The binder covers a surface of 8-oxo-dGTP diphosphatase made of an exposed β-strand and the helical region beside it. In the starting design, an 83-residue minibinder, the fourth strand pairs with that target strand through backbone hydrogen bonds, while side chains reach across to the helical part.

Target sequence: MKRVHVAVAVIVNNEQEVLLSFRAANQHQGNLWEFPGGKVEVGETVQQALTRELLEELAVEVRSAEPLIEISHDYGDKTVLLDVWWSEDFSGEPHANEGQPWKWVPLHTLSDYEFPAANAPILEAINRRVGFVG

Starting binder sequence: MIDIGRELRREGYIIRLGEYDRETGKLPVTVEMPMGPFDVTIRLSVEVDEENRRLKLSKGARAYISDDERKELERLAFEALDQ

The predicted pose of the binder on its target:
Amino acid sequence: MKRVHVAVAVIVNNEQEVLLSFRAANQHQGNLWEFPGGKVEVGETVQQALTRELLEELAVEVRSAEPLIEISHDYGDKTVLLDVWWSEDFSGEPHANEGQPWKWVPLHTLSDYEFPAANAPILEAINRRVGFVG
Amino acid sequence: MIDIGRELRREGYIIRLGEYDRETGKLPVTVEMPMGPFDVTIRLSVEVDEENRRLKLSKGARAYISDDERKELERLAFEALDQ
Repeated sequence: MKRVHVAVAVIVNNEQEVLLSFRAANQHQGNLWEFPGGKVEVGETVQQALTRELLEELAVEVRSAEPLIEISHDYGDKTVLLDVWWSEDFSGEPHANEGQPWKWVPLHTLSDYEFPAANAPILEAINRRVGFVG
Repeated sequence: MIDIGRELRREGYIIRLGEYDRETGKLPVTVEMPMGPFDVTIRLSVEVDEENRRLKLSKGARAYISDDERKELERLAFEALDQ
């Protein structure tokens, strides 16, 4: 059984906007918006991977983060763990070091965006944390 | 670090008490539940007030843990700490 550990960042600014990046068409589940992050490498903690990925992809330095939610799914040929962390403590203005689109999105509009199915629990966790539970 | 190792089982989810850090007063708490085809674990942290024998929940933790559940978790946590 192949296991993949993915660090995922929910980066929220003082305007109650979250940072999203656009997944390239030539990648798995491409042409969708996603929360930034990437695979945890051998020898890294999830926090190290999250910091490295945000800096590499978007020039954002995450100074601190706290765990939010873990999502596990068995896709048959592999098991994927999304290890999702929340951060309001970061520096740098995002810019696409890898050419991918990015944007700040108001938290209350997240339901207007198309995400991979595995991200639905992330949206729920965000809503509960910020008090959008209806 | 003190391993509390206790859990509260409910219909459709499990709340687990993790390793208590007496130096910081923090106790990790997880809520495990399925959401569609996904296995989901919400990761929370609560403060332990040993003097008053209370668990203090943040606003975020109160979104997942009811007041009745908090009282039961307090009983379980302090039973473990009393051993």

All structures and outcomes described here come from computation, and none was measured in an experiment. Each variant is made from the incumbent, the best design so far, and compared with it. Mutations are always in the binder.

## Variant 1: position 38

Phenylalanine 38 to histidine changes a residue on the fourth strand that rests against the target's Ile71, His73, Ala117 and Ala118. The variant is predicted to bind far more weakly than the starting design. It has no reliable pose from which to read contacts, but a smaller, more polar ring probably suits this largely nonpolar patch poorly.

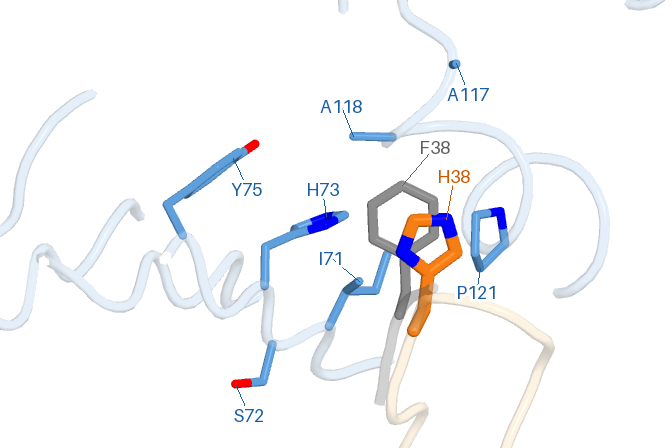
Phenylalanine 38 to histidine, with the old side chain in gray, the new one in orange and target residues, including Ile71, His73, Ala117 and Ala118, in blue. Each close-up shows one of several predicted models, with close polar atoms joined by dashes; the text goes by what most predictions agree on, which may be fewer bonds.

## Variant 2: position 40

Valine 40 to leucine enlarges a side chain on the same face of the strand, where it touches the target's Ile69, Ile71 and Pro121. Predicted affinity decreases sharply, and the binder cannot be placed with confidence. Both residues are hydrophobic, so shape may be at issue: valine is compact, and its branching next to the backbone favors a strand.

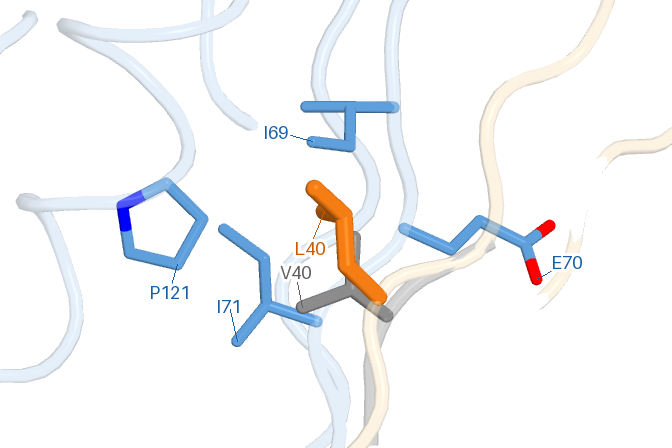
Valine 40 to leucine, laid onto the earlier design's pose beside target Ile69, Ile71 and Pro121.

## Variant 3: position 40

Valine 40 to aspartate puts a negative charge where valine meets the target's Ile69, Ile71 and Pro121. This variant scores far below the incumbent. No dependable pose emerges, plausibly because burying a carboxylate among nonpolar groups strips it of water and offers no partner in return.

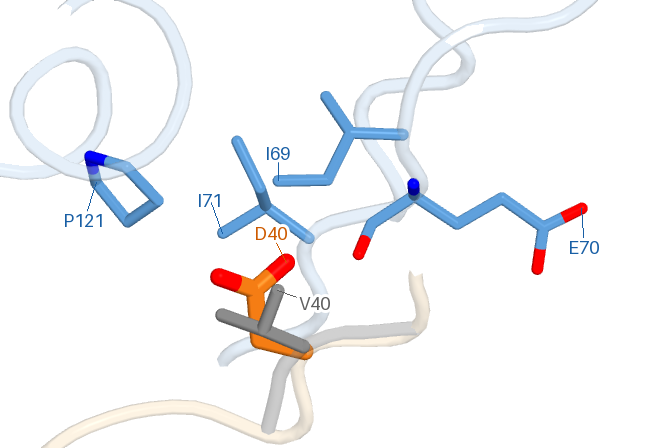
Valine 40 to aspartate, overlaid on the earlier pose with target Ile69, Ile71 and Pro121.

## Variant 4: position 38

Phenylalanine 38 to valine replaces the ring lying against the target's Ile71, His73, Ala117 and Ala118 with a small hydrophobic group. The modelled interaction gets much weaker, and the binder's placement becomes uncertain. Nonpolar character alone seems insufficient, as valine is probably too short to span the patch.

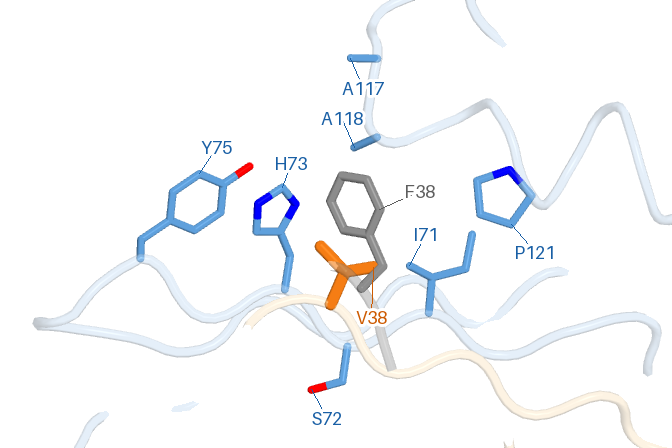
Phenylalanine 38 to valine, near target Ile71, His73, Ala117 and Ala118.

## Variant 5: position 40

Valine 40 to arginine brings a long, positive side chain to the contact with the target's Ile69, Ile71 and Pro121. It comes out far behind in the prediction, without a trustworthy pose, and the starting design remains the incumbent. Together with leucine and aspartate, this suggests a site that needs a side chain both small and nonpolar.

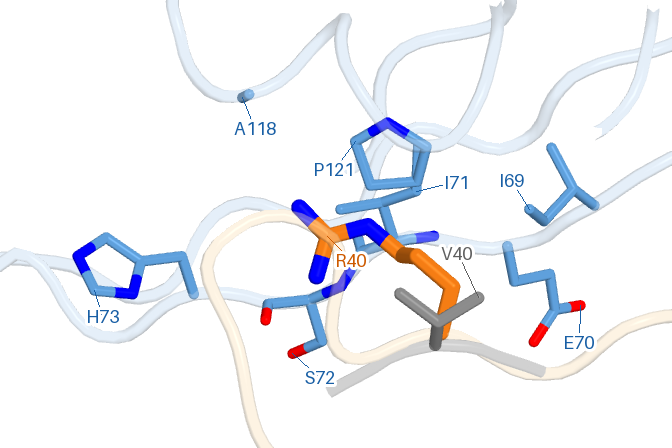
Valine 40 to arginine, superimposed on the earlier pose among target Ile69, Ile71, His73 and Pro121.

## Variant 6: position 41

Threonine 41 to arginine alters a strand residue whose backbone hydrogen-bonds to that of the target's Glu70. The variant is predicted to bind more tightly and becomes the incumbent. Arg41 keeps the backbone bond, while its side chain lies along Glu70 and forms a salt bridge with it. Adding a charge pair without disturbing the strand pairing likely explains the gain.

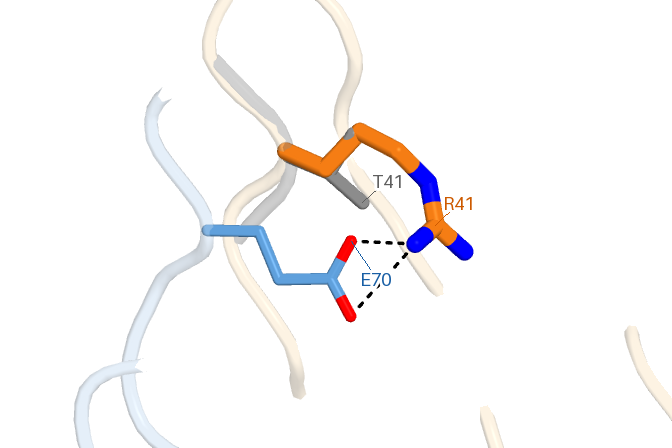
Threonine 41 to arginine, beside target Glu70.

## Variant 7: positions 38, 63 and 64

Three mutations come together: phenylalanine 38 to tryptophan, alanine 63 to glutamine and tyrosine 64 to proline. Phe38 occupies the patch around the target's Ile71, while Ala63 and Tyr64, in the binder's first helix, touch the target's Arg128, with Ala63 also making a backbone hydrogen bond to it. Predicted affinity decreases, so none is kept.

Trp38 retains the old contacts and also reaches the target's Pro121, but Gln63 has no lasting contact and Pro64 only grazes Arg128. The loosened hold on Arg128 may be responsible, and proline often distorts helices, but the three effects cannot be separated.

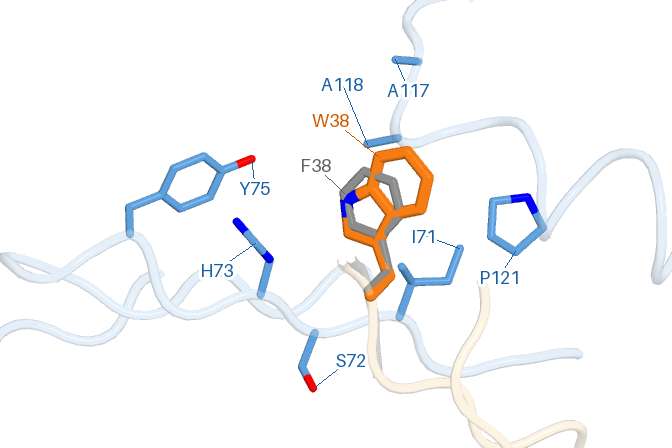
Phenylalanine 38 to tryptophan, with target Ile71, His73, Ala117, Ala118 and Pro121.

## Variant 8: position 39

Aspartate 39 to glutamate lengthens an acidic residue that pairs, backbone to backbone, with the target's Ser72. The prediction is essentially unchanged, and the incumbent stays. Glu39 makes the same bond, which suggests that side-chain length matters little here.

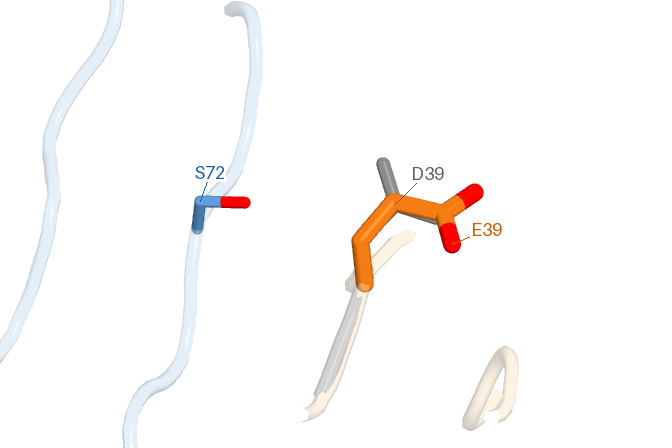
Aspartate 39 to glutamate, opposite target Ser72.

## Variant 9: position 35

Methionine 35 to leucine changes a residue on the binder's third strand that leans on the target's Pro121. The variant scores below the incumbent and is dropped. Leu35 still touches Pro121, so the contacts do not explain the loss.

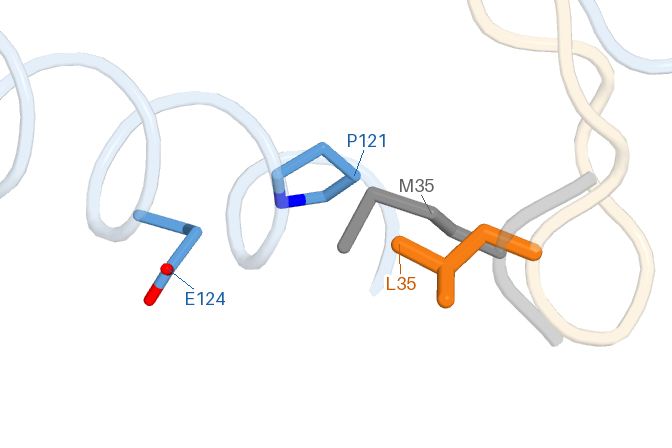
Methionine 35 to leucine, near target Pro121 and Glu124.

## Variant 10: position 43

Arginine 43 to glutamine neutralizes a residue on the fourth strand. The arginine touches the target's Pro67 and Glu70, forms salt bridges with its Glu70 and Asp83, and shares a backbone hydrogen bond with its Leu68. The modelled interaction gets weaker, so Arg43 stays. Gln43 preserves the backbone bond and rests against Pro67 and Leu68, leaving the missing salt bridges as the likely cause.

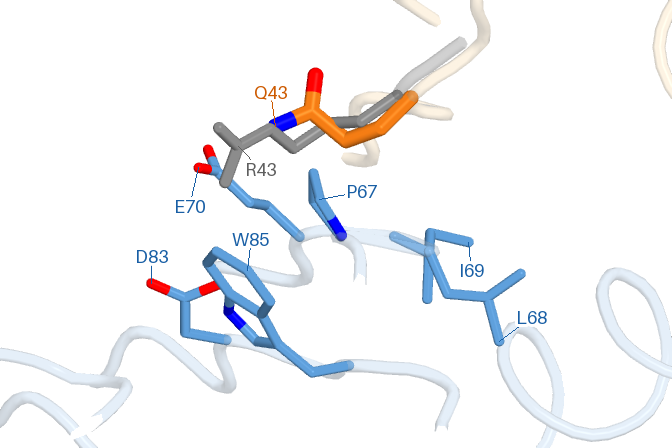
Arginine 43 to glutamine, among target Pro67, Leu68, Glu70 and Asp83.

## Variant 11: position 63

Alanine 63 to serine adds a hydroxyl to the helix residue that touches the target's Arg128 and bonds to it through the backbone. It comes out ahead in the prediction, and Ser63 joins Arg41 in the incumbent. The contacts are the same as before and offer no clear explanation, though a small polar group may be more comfortable next to a charged side chain.

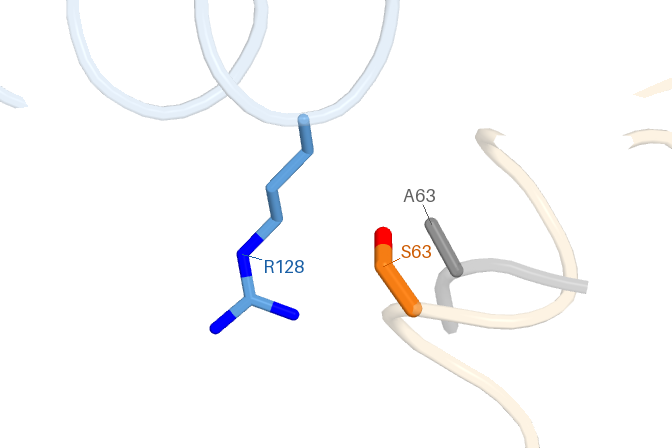
Alanine 63 to serine, beside target Arg128.

## Variant 12: position 39

Aspartate 39 to glutamate is now made in the design carrying Ser63, again at the backbone pairing with the target's Ser72. It scores about level with the incumbent and is not adopted. The pairing persists, and the binder's Pro37 picks up packing against the target's His73, apparently to little effect.

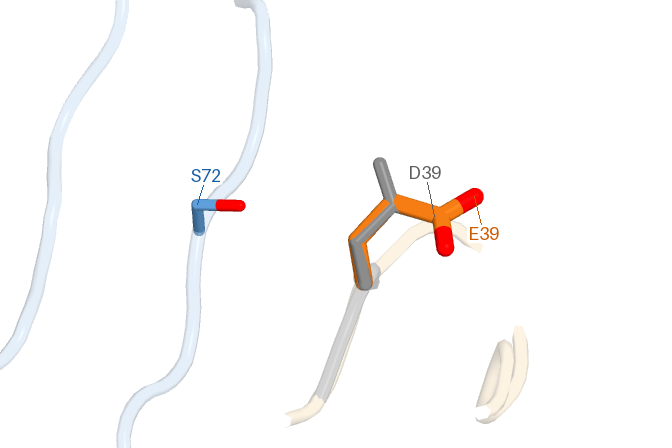
Aspartate 39 to glutamate, shown with target Ser72.

## Variant 13: positions 35, 39 and 69

This variant combines methionine 35 to arginine, aspartate 39 to glutamate and glutamate 69 to aspartate. Met35 touches the target's Pro121 and Asp39 pairs with its Ser72, while the binder's Glu69, in the second helix, has no steady contact with the target. Predicted affinity increases, and all three mutations pass into the incumbent.

Arg35 trades the Pro121 contact for a salt bridge with the target's Glu124, although it also sits near the positive charge of the target's Arg128. Glu39 keeps its backbone bond, Asp69 still has no steady partner, and the binder's Pro37 gains packing against the target's His73. The new salt bridge is a plausible contributor, but no variant tests Arg35 or Asp69 alone, so the gain belongs to the combination.

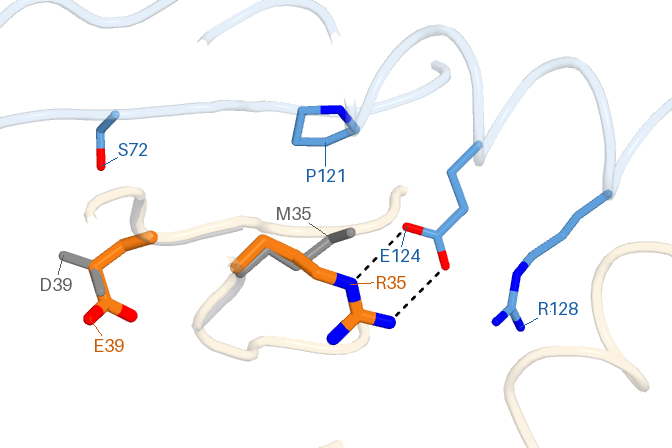
Methionine 35 to arginine and aspartate 39 to glutamate, with target Ser72, Pro121, Glu124 and Arg128.

## Variant 14: position 38

Phenylalanine 38 to arginine puts a flexible, charged chain where the ring meets the target's Ile71, His73, Ala117 and Ala118. The variant is predicted to bind more weakly, and Phe38 is retained. Arg38 keeps these contacts except Ala117, and the binder's Pro37 loses its backbone hydrogen bond to His73. Arginine's long hydrocarbon stem may stand in for part of the ring, without matching its broad nonpolar face.

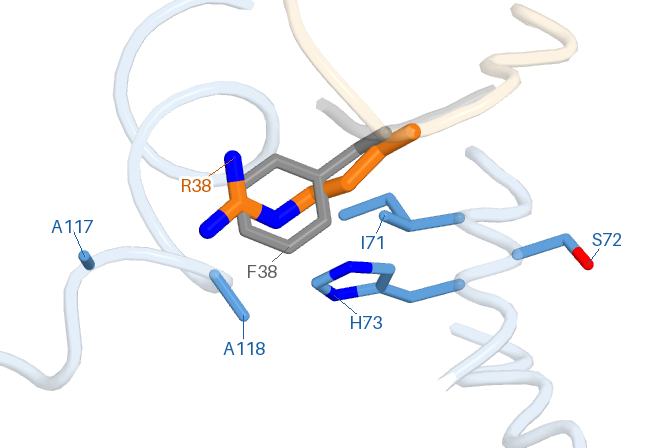
Phenylalanine 38 to arginine, against target Ile71, His73, Ala117 and Ala118.

## Variant 15: position 63

Serine 63 to threonine adds a methyl group to a residue that touches the target's Arg128 and makes a backbone hydrogen bond to it. Predicted affinity holds about steady, so Ser63 stays. Thr63 keeps those contacts and forms a further hydrogen bond to Arg128. Such a bond may bring little net benefit when water can satisfy the same groups.

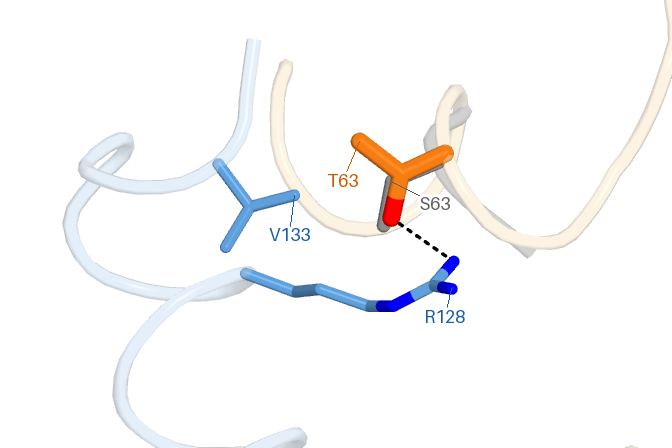
Serine 63 to threonine, near target Arg128 and Val133.

## Variant 16: position 39

Glutamate 39 to alanine removes the acidic group from the residue paired with the target's Ser72. The modelled interaction is about as strong as before, and the incumbent keeps Glu39. Ala39 maintains the backbone bond, and the binder's Arg35 now touches the target's Pro121. With aspartate, glutamate and alanine faring alike, this position appears to contribute mainly through its backbone.

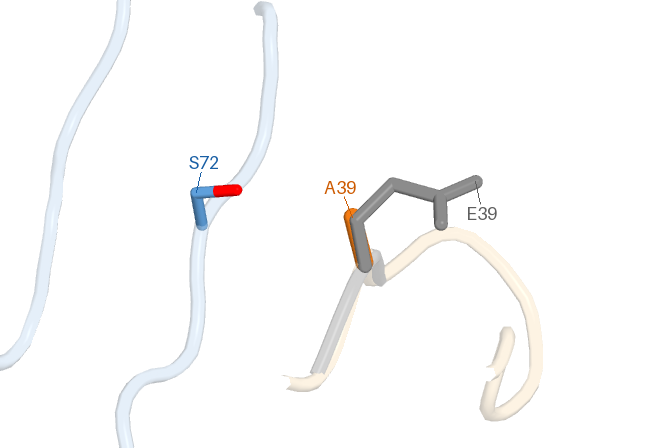
Glutamate 39 to alanine, opposite target Ser72.

## Variant 17: position 60

Glycine 60 to glutamine adds a side chain in the binder's first helix, where glycine only brushes the target's Arg128 and Arg129. The variant comes out roughly even in the prediction and is not kept. Gln60 settles against both arginines, but the cost of ordering a flexible side chain may offset the added contact.

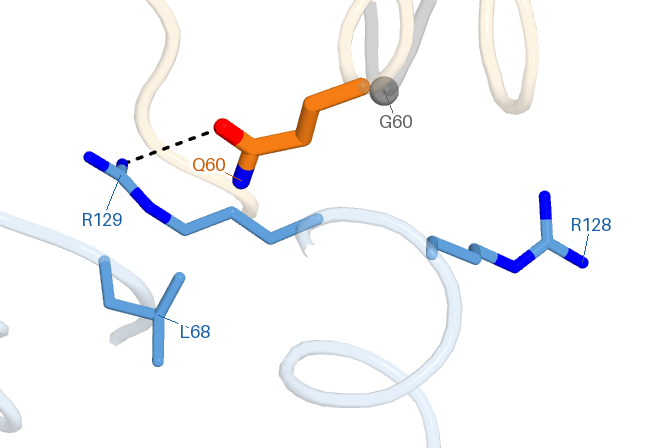
Glycine 60 to glutamine, with target Leu68, Arg128 and Arg129.

## The final design

The best design overall is variant 13. It carries methionine 35 to arginine, aspartate 39 to glutamate, threonine 41 to arginine, alanine 63 to serine and glutamate 69 to aspartate. It is predicted to bind far more tightly than the starting design, and its interface is modelled with confidence.

Final binder sequence: MIDIGRELRREGYIIRLGEYDRETGKLPVTVEMPRGPFEVRIRLSVEVDEENRRLKLSKGARSYISDDDRKELERLAFEALDQ

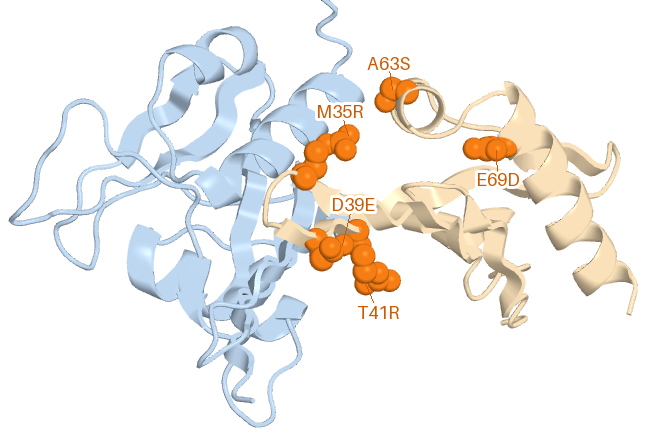
The whole final complex, with the target in pale blue, the binder in pale orange and the side chains that differ from the start as orange spheres.

## What this target wants from a binder

The predictions favor a binder strand whose positions 39, 41 and 43 pair with the backbone of the target's Ser72, Glu70 and Leu68. On one face of that strand they favor closely fitted nonpolar side chains: phenylalanine at 38 for the patch around the target's Ile71 and Ala117, and compact valine at 40. The binder's Ile42, never varied, continues this face against the target's Ile69. On the other face they favor arginines at 41 and 43, both of which form salt bridges with the target's Glu70.

Along the target's helix, the favored design holds Arg128 with a small hydroxyl-bearing residue at binder position 63 and tyrosine at 64. It also offers the target's Glu124 an arginine at 35, a choice supported only in combination. Binder position 39 accepts each side chain tried, and position 60 takes glycine or glutamine about equally.

The predictions argue against smaller or more polar residues at 38, larger or charged ones at 40, leucine at 35 and loss of the positive charge at 43. More tentatively, they disfavor changes that loosen the binder's first helix from the target's Arg128.